# A nanobody against a bacterial NERD domain-containing protein

The surface this nanobody covers is made of one face of a helix, the strands beside it and their adjoining loops, with greasy side chains in the middle and polar ones around the rim. It belongs to a bacterial NERD domain-containing protein, of which the sequence here may be a single domain. Every structure and outcome below is a computer prediction, untested in the laboratory.

Target: MSELFKRDELKFKGRARQINSFLGLIRRRNITPTDIDGIIDYHGKAFIILEGKYGDAELPKGQKIALENLANAILESKRQVVVIIFRHHVHDINNDIIVSEQIVSDIYYKKKWETITAQKNVIEVIQMFENYCDMNNFKI

Starting nanobody: QVQLVESGGGLVQVGGSLRLSCVVSGSIESIGKNGWYRQAPGKRREMVADIAVFNLKDYAGSVKGRFTISRDNAKKTSYLQMNNVKPEDTGVYYCRLLESDVYWGQGTQVTVSS

Residues are numbered sequentially along each chain, without an antibody numbering scheme. Each variant is built from, and compared with, the best design so far, called the parent sequence. All changes are in the binder, whose three binding loops are CDR1, CDR2 and CDR3.

## Phe54Gly + Asp58Ala

Q: What happens when two CDR2 side chains are cut back, in Phe54Gly + Asp58Ala?

A: The pair is predicted to be severely damaging. In the parent sequence, Phe54 nestles among the target's Val82, Ile107, Tyr109, Met128, Phe129 and Tyr132, while Asp58 rests against target Thr117 and Ala118. The variant has no reliable placement on the target. Glycine would leave a hydrophobic pocket empty, a likely cause, though the alanine may contribute.

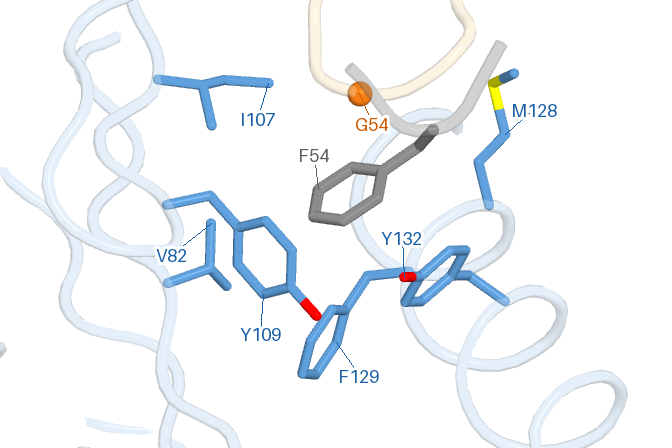
Phe54Gly laid onto the earlier pose near target Tyr109, Met128, Phe129 and Tyr132, with the old side chain gray, the new residue orange and the target blue. Dashes in these pictures mark polar contacts in a single prediction; some don't hold up in repeat predictions, and the text doesn't count them.

## Ser30Thr + Phe54Gly

Q: How does the same glycine fare with a CDR1 partner, in Ser30Thr + Phe54Gly?

A: The calculation strongly disfavors it, and again finds no convincing complex. Binder Ser30 only grazes target Lys112, and threonine adds just a methyl group. Since both variants so far lack the Phe54 ring, its removal is the simplest explanation.

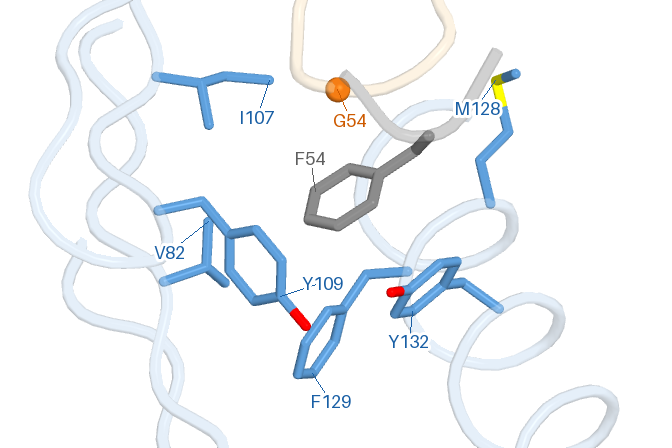
Phe54Gly laid onto the earlier pose, among target Val82, Ile107, Tyr109, Met128, Phe129 and Tyr132.

## Ser30Asn + Leu56Ile

Q: What comes of Ser30Asn + Leu56Ile, in CDR1 and CDR2?

A: This combination is predicted to be advantageous. Ile56 keeps leucine's contacts with target Ile116, Val125 and Met128 but gives up Lys120, and Asn30 makes no lasting contact. Binder Glu99 also loses its salt bridge to target Lys112 and now lies near the like-charged Glu114. Isoleucine's branching may suit the greasy patch, but the contacts do not explain the gain. Both changes enter the parent sequence.

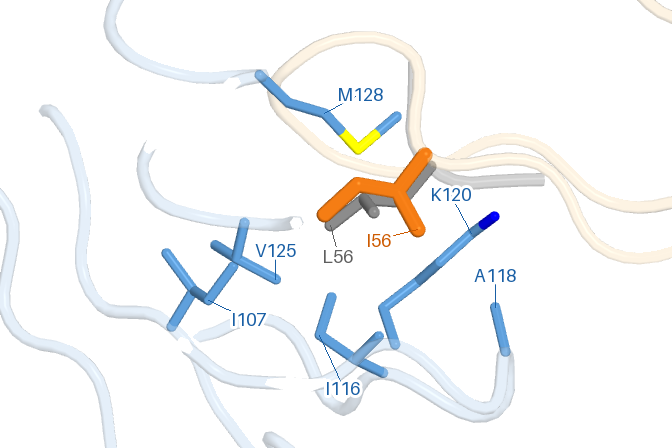
Leu56Ile beside target Ile116, Lys120, Val125 and Met128.

## Gly32Tyr + Ile56Leu + Asp58Tyr

Q: What do two tyrosines and a return to leucine do, in Gly32Tyr + Ile56Leu + Asp58Tyr?

A: They are predicted to be very harmful, leaving the binder without a dependable pose. In the parent sequence, CDR1's Gly32 just brushes target Lys112, and Asp58 hydrogen bonds to target Thr117 and touches Ala118. Leu56 sits against the target in the starting design, so suspicion falls on the tyrosines, whose rings may be too large for these places.

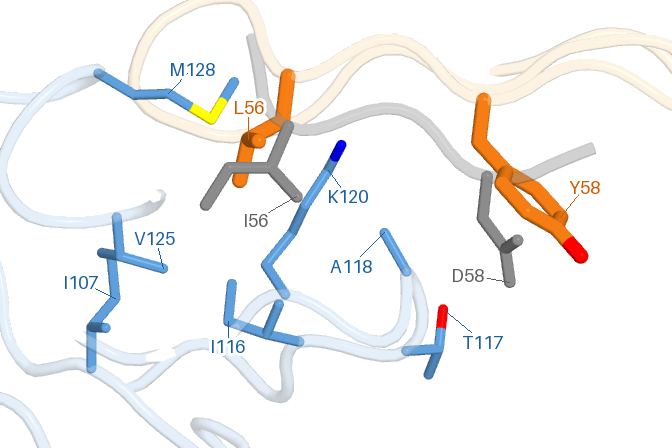
Ile56Leu + Asp58Tyr with target Ile116, Thr117, Ala118, Val125 and Met128.

## Phe54Val + Glu99Asn

Q: Where does Phe54Val + Glu99Asn leave the design?

A: It is heavily disfavored by the calculation, and no trustworthy arrangement emerges. Asparagine removes the CDR3 negative charge next to target Glu114, which in principle should ease repulsion. Valine, though hydrophobic, is probably too short to span the pocket from target Tyr109 to Phe129 and Tyr132 as phenylalanine does.

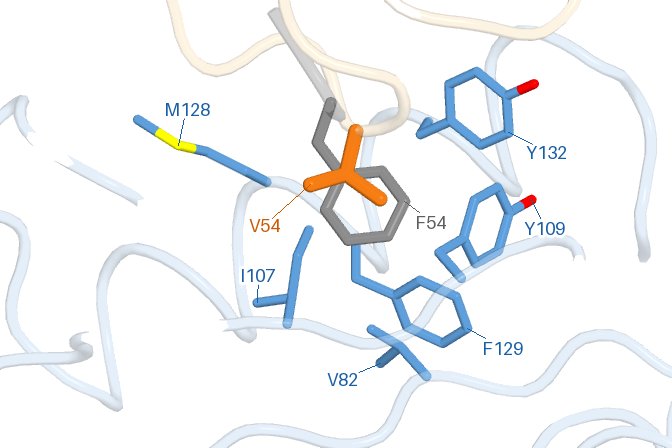
Phe54Val amid target Val82, Ile107, Tyr109, Met128, Phe129 and Tyr132.

## Val53Arg + Glu99Gln

Q: How does a shift toward positive charge play out, in Val53Arg + Glu99Gln?

A: The variant is predicted to be harmful. CDR2's Val53 lies against target Ile107, Tyr109 and Glu114, with a backbone hydrogen bond to Glu114. Arginine keeps that bond and adds a salt bridge to Glu114 and a hydrogen bond to the Tyr109 backbone, but loses Ile107. Gln99 hardly reaches target Lys112.

Elsewhere, binder Asn30 meets target Lys110 and binder Lys33 gains a backbone hydrogen bond to Glu114, while binder Asp50 loses its bond to target Thr117. New polar contacts need not add up to a better design, perhaps because burying polar groups costs them their water.

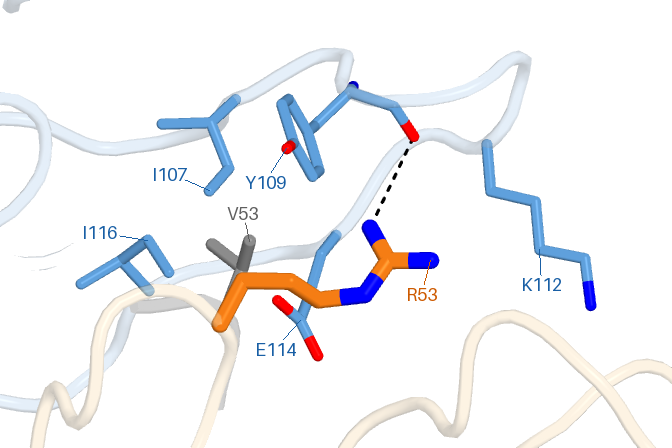
Val53Arg next to target Ile107, Tyr109 and Glu114.

## Asp50Pro + Phe54Asp + Glu99Asp

Q: What is the effect of Asp50Pro + Phe54Asp + Glu99Asp?

A: Severe damage is predicted, with no credible docking. Proline cannot reproduce the hydrogen bond from CDR2's Asp50 to target Thr117, and Asp54 would put a charge in the hydrophobic pocket. Either could be enough, so we learn little about shortening Glu99 beside target Glu114.

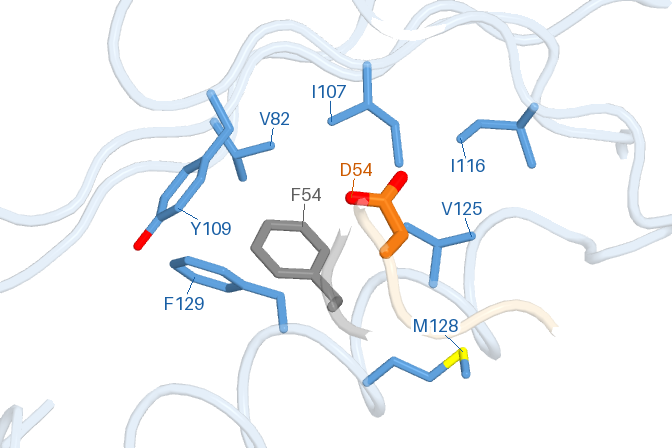
Phe54Asp laid onto the earlier pose, near target Val82, Ile107, Tyr109, Met128 and Phe129.

## Val53Ala + Lys57Thr + Glu99Asn

Q: And three smaller side chains, in Val53Ala + Lys57Thr + Glu99Asn?

A: These are predicted to be tolerated, about level with the parent sequence, which stays in place. Ala53 packs only against target Tyr109 but retains the backbone bond to Glu114. In CDR2, Lys57 skims target Ala118 and Lys120, and threonine skims just Ala118. Asn99 lies against target Lys112 instead of Glu114. Binder Asn30 gains a backbone bond to Lys112, while Asp50 loses its bond to Thr117.

Gains and losses may cancel here. Because Asn99 is compatible with this complex, valine looks the likelier culprit in Phe54Val + Glu99Asn.

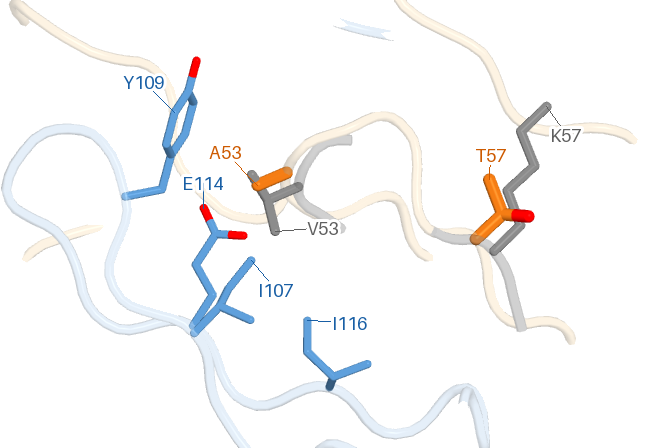
Val53Ala + Lys57Thr, with target Ile107, Tyr109, Glu114 and Ile116.

## Gly32Leu + Lys33Pro + Ile56Asn

Q: What follows from Gly32Leu + Lys33Pro + Ile56Asn?

A: The calculation disfavors it by a wide margin and cannot settle on a pose. Leucine adds bulk near target Lys112. Proline constrains CDR1 and removes the hydrogen bond from Lys33 to the backbone of target Thr115. Asparagine offers a polar amide to the greasy target residues Ile116, Val125 and Met128. All three are plausible causes, and this variant cannot separate them.

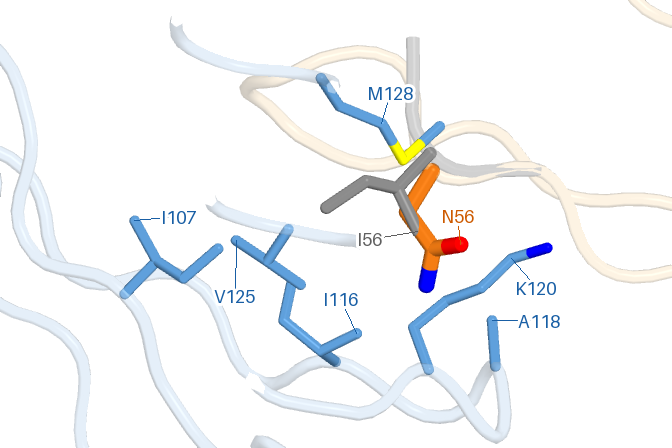
Ile56Asn laid onto the earlier pose, facing target Ile116, Val125 and Met128.

## Phe54Leu + Glu99Asp

Q: What about two conservative swaps, Phe54Leu + Glu99Asp?

A: Together they are predicted to be damaging, although the complex holds. Leu54 still touches target Tyr109, Phe129 and Tyr132, but no longer Val82, Ile107 or Met128. Asp99 trades the proximity of target Glu114 for a salt bridge with Lys112, and the Asp50 bond to Thr117 disappears. A partly filled pocket seems to outweigh the better charge pairing.

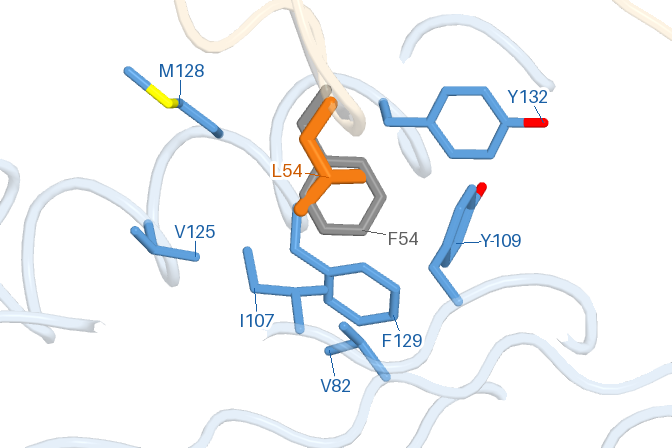
Phe54Leu within reach of target Tyr109, Phe129 and Tyr132, with Val82, Ile107 and Met128 also drawn.

## Val53Lys + Ile56Met

Q: How do longer CDR2 side chains fare, in Val53Lys + Ile56Met?

A: They are predicted to be highly damaging, and the binder finds no well-defined seat. Lysine could in principle pair with target Glu114, but it replaces valine's compact packing against Ile107 and Tyr109. Flexible methionine may fit target Ile116, Val125 and Met128 less snugly than isoleucine. Both variants with a long, positive residue at 53 lose ground, though each carries a second change.

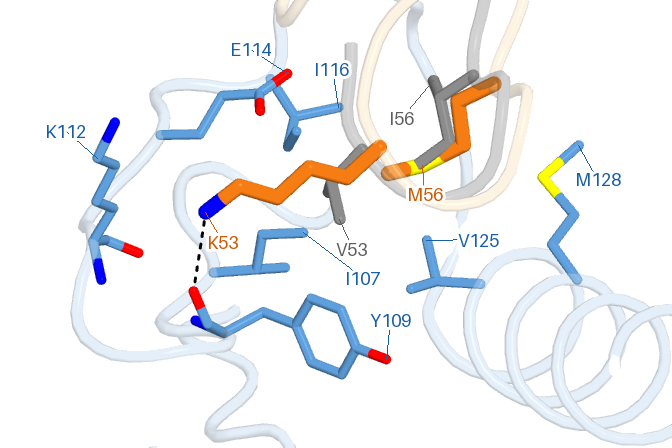
Val53Lys + Ile56Met alongside target Ile107, Tyr109, Glu114, Ile116, Val125 and Met128.

## Phe54Pro + Asp58Glu

Q: What does the calculation make of Phe54Pro + Asp58Glu?

A: It strongly disfavors the pair and gives no reliable complex. Proline's small ring is unlikely to fill phenylalanine's pocket and may distort CDR2. Glutamate keeps the charge at 58, but its extra length could upset the hydrogen bond to target Thr117.

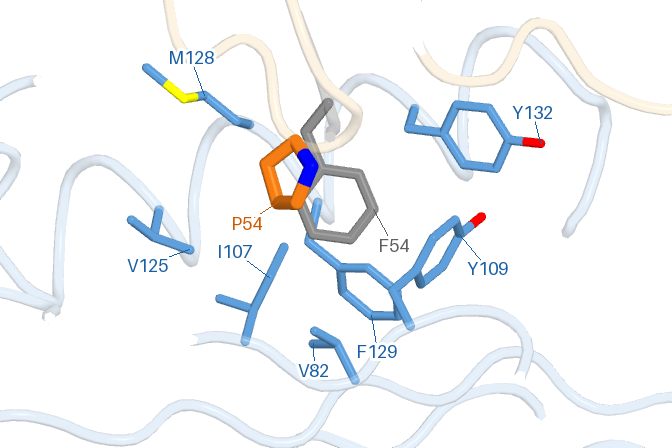
Phe54Pro surrounded by target Val82, Ile107, Tyr109, Met128, Phe129 and Tyr132.

## Ile28Leu + Glu99Asp

Q: What happens with Ile28Leu + Glu99Asp, in CDR1 and CDR3?

A: This variant is favored by the calculation. Neither isoleucine nor leucine at 28 makes steady contact with the target. Asp99, one carbon shorter than glutamate, leaves target Glu114 to pack against Lys112 and form a salt bridge with it. Binder Asn30 gains a backbone bond to Lys112 and Asp58 settles against Thr117, although Asp50 loses its bond there.

Exchanging repulsion for attraction is a reasonable explanation, but Leu28 could help indirectly. The result also points to Leu54 as the trouble in Phe54Leu + Glu99Asp. Leu28 and Asp99 join the parent sequence.

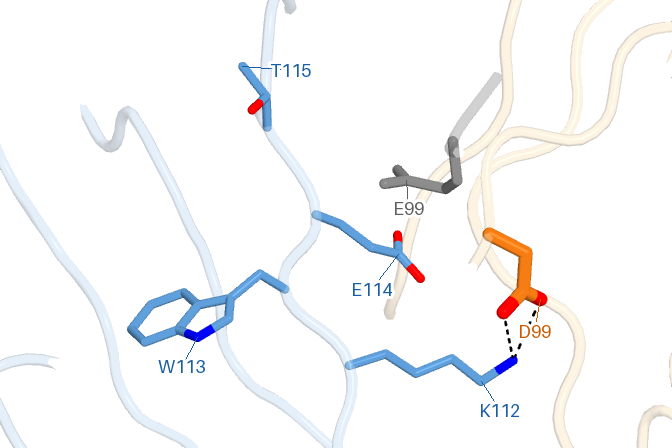
Glu99Asp near target Lys112 and Glu114.

## Asn34Met + Asp101Gly + Val102Asp

Q: What is the result of Asn34Met in CDR1 with Asp101Gly + Val102Asp in CDR3?

A: The trio is predicted to be helpful. None of these positions touches the target consistently, before or after, yet binder Asp50 regains its hydrogen bond to target Thr117. The changes may adjust how the loops sit, but the contacts cannot say which one matters. All three are carried forward.

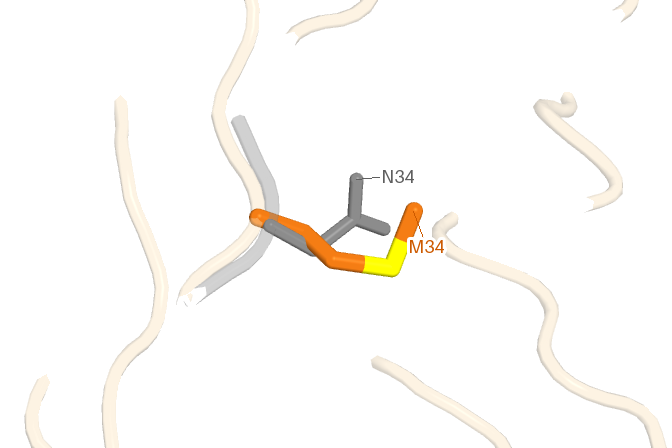
Asn34Met, with no target residue close enough to be drawn.

## Gly32Trp + Asp58Lys

Q: How does Gly32Trp + Asp58Lys compare with the parent sequence?

A: It is predicted to be very harmful, and no convincing pose remains. Tryptophan puts the largest side chain where glycine lightly touches target Lys112 and Glu114. Lysine reverses the charge of Asp58, which hydrogen bonds to target Thr117 and rests on Thr117 and Ala118. Crowding, the loss of that bond, or both could be responsible.

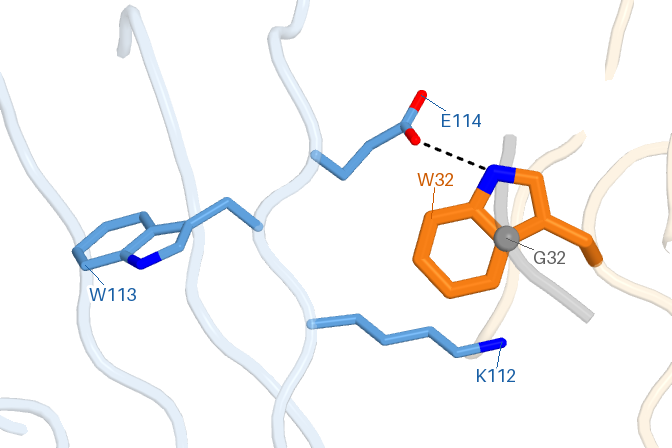
Gly32Trp close to target Lys112, Trp113 and Glu114.

## The resulting design and what the target wants

The best design overall carries Ile28Leu + Ser30Asn + Asn34Met + Leu56Ile + Glu99Asp + Asp101Gly + Val102Asp. The calculation favors it greatly over the start and is confident of its interface.

Final nanobody: QVQLVESGGGLVQVGGSLRLSCVVSGSLENIGKMGWYRQAPGKRREMVADIAVFNIKDYAGSVKGRFTISRDNAKKTSYLQMNNVKPEDTGVYYCRLLDSGDYWGQGTQVTVSS

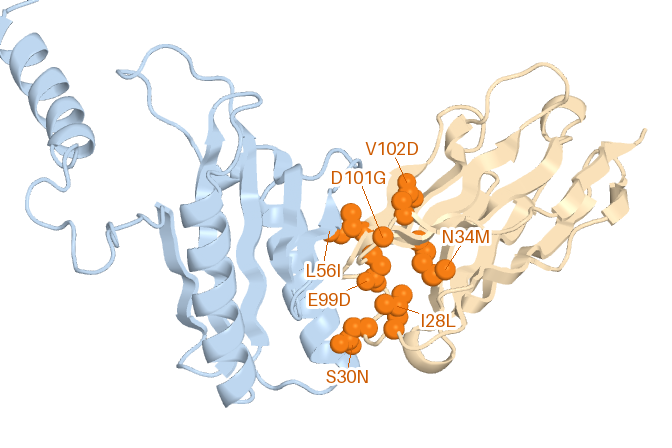
The final complex, with the target pale blue, the binder pale orange and the side chains that differ from the start as orange spheres.

The predictions favor a hydrophobic center supplied by CDR2. Binder position 54 wants phenylalanine, here against target Val82, Tyr109, Met128, Phe129 and Tyr132, and every variant replacing it fares worse. Position 56 suits a branched hydrophobic residue such as isoleucine against target Ile116, Val125 and Met128. Position 53 suits a small nonpolar one near target Tyr109, with its backbone bonded to Glu114.

Around the rim, the favored design pairs binder Asp99 and the Asn30 backbone with target Lys112, binder Lys33 with the target Thr115 backbone, and binder Asp50 and Asp58 with target Thr117, although the Asp50 bond appears dispensable. The predictions argue against shrinking or charging position 54 and, more tentatively because changes come in groups, against bulk at 32, long positive side chains at 53, a polar residue at 56, proline at 33 or 50, and replacing Asp58.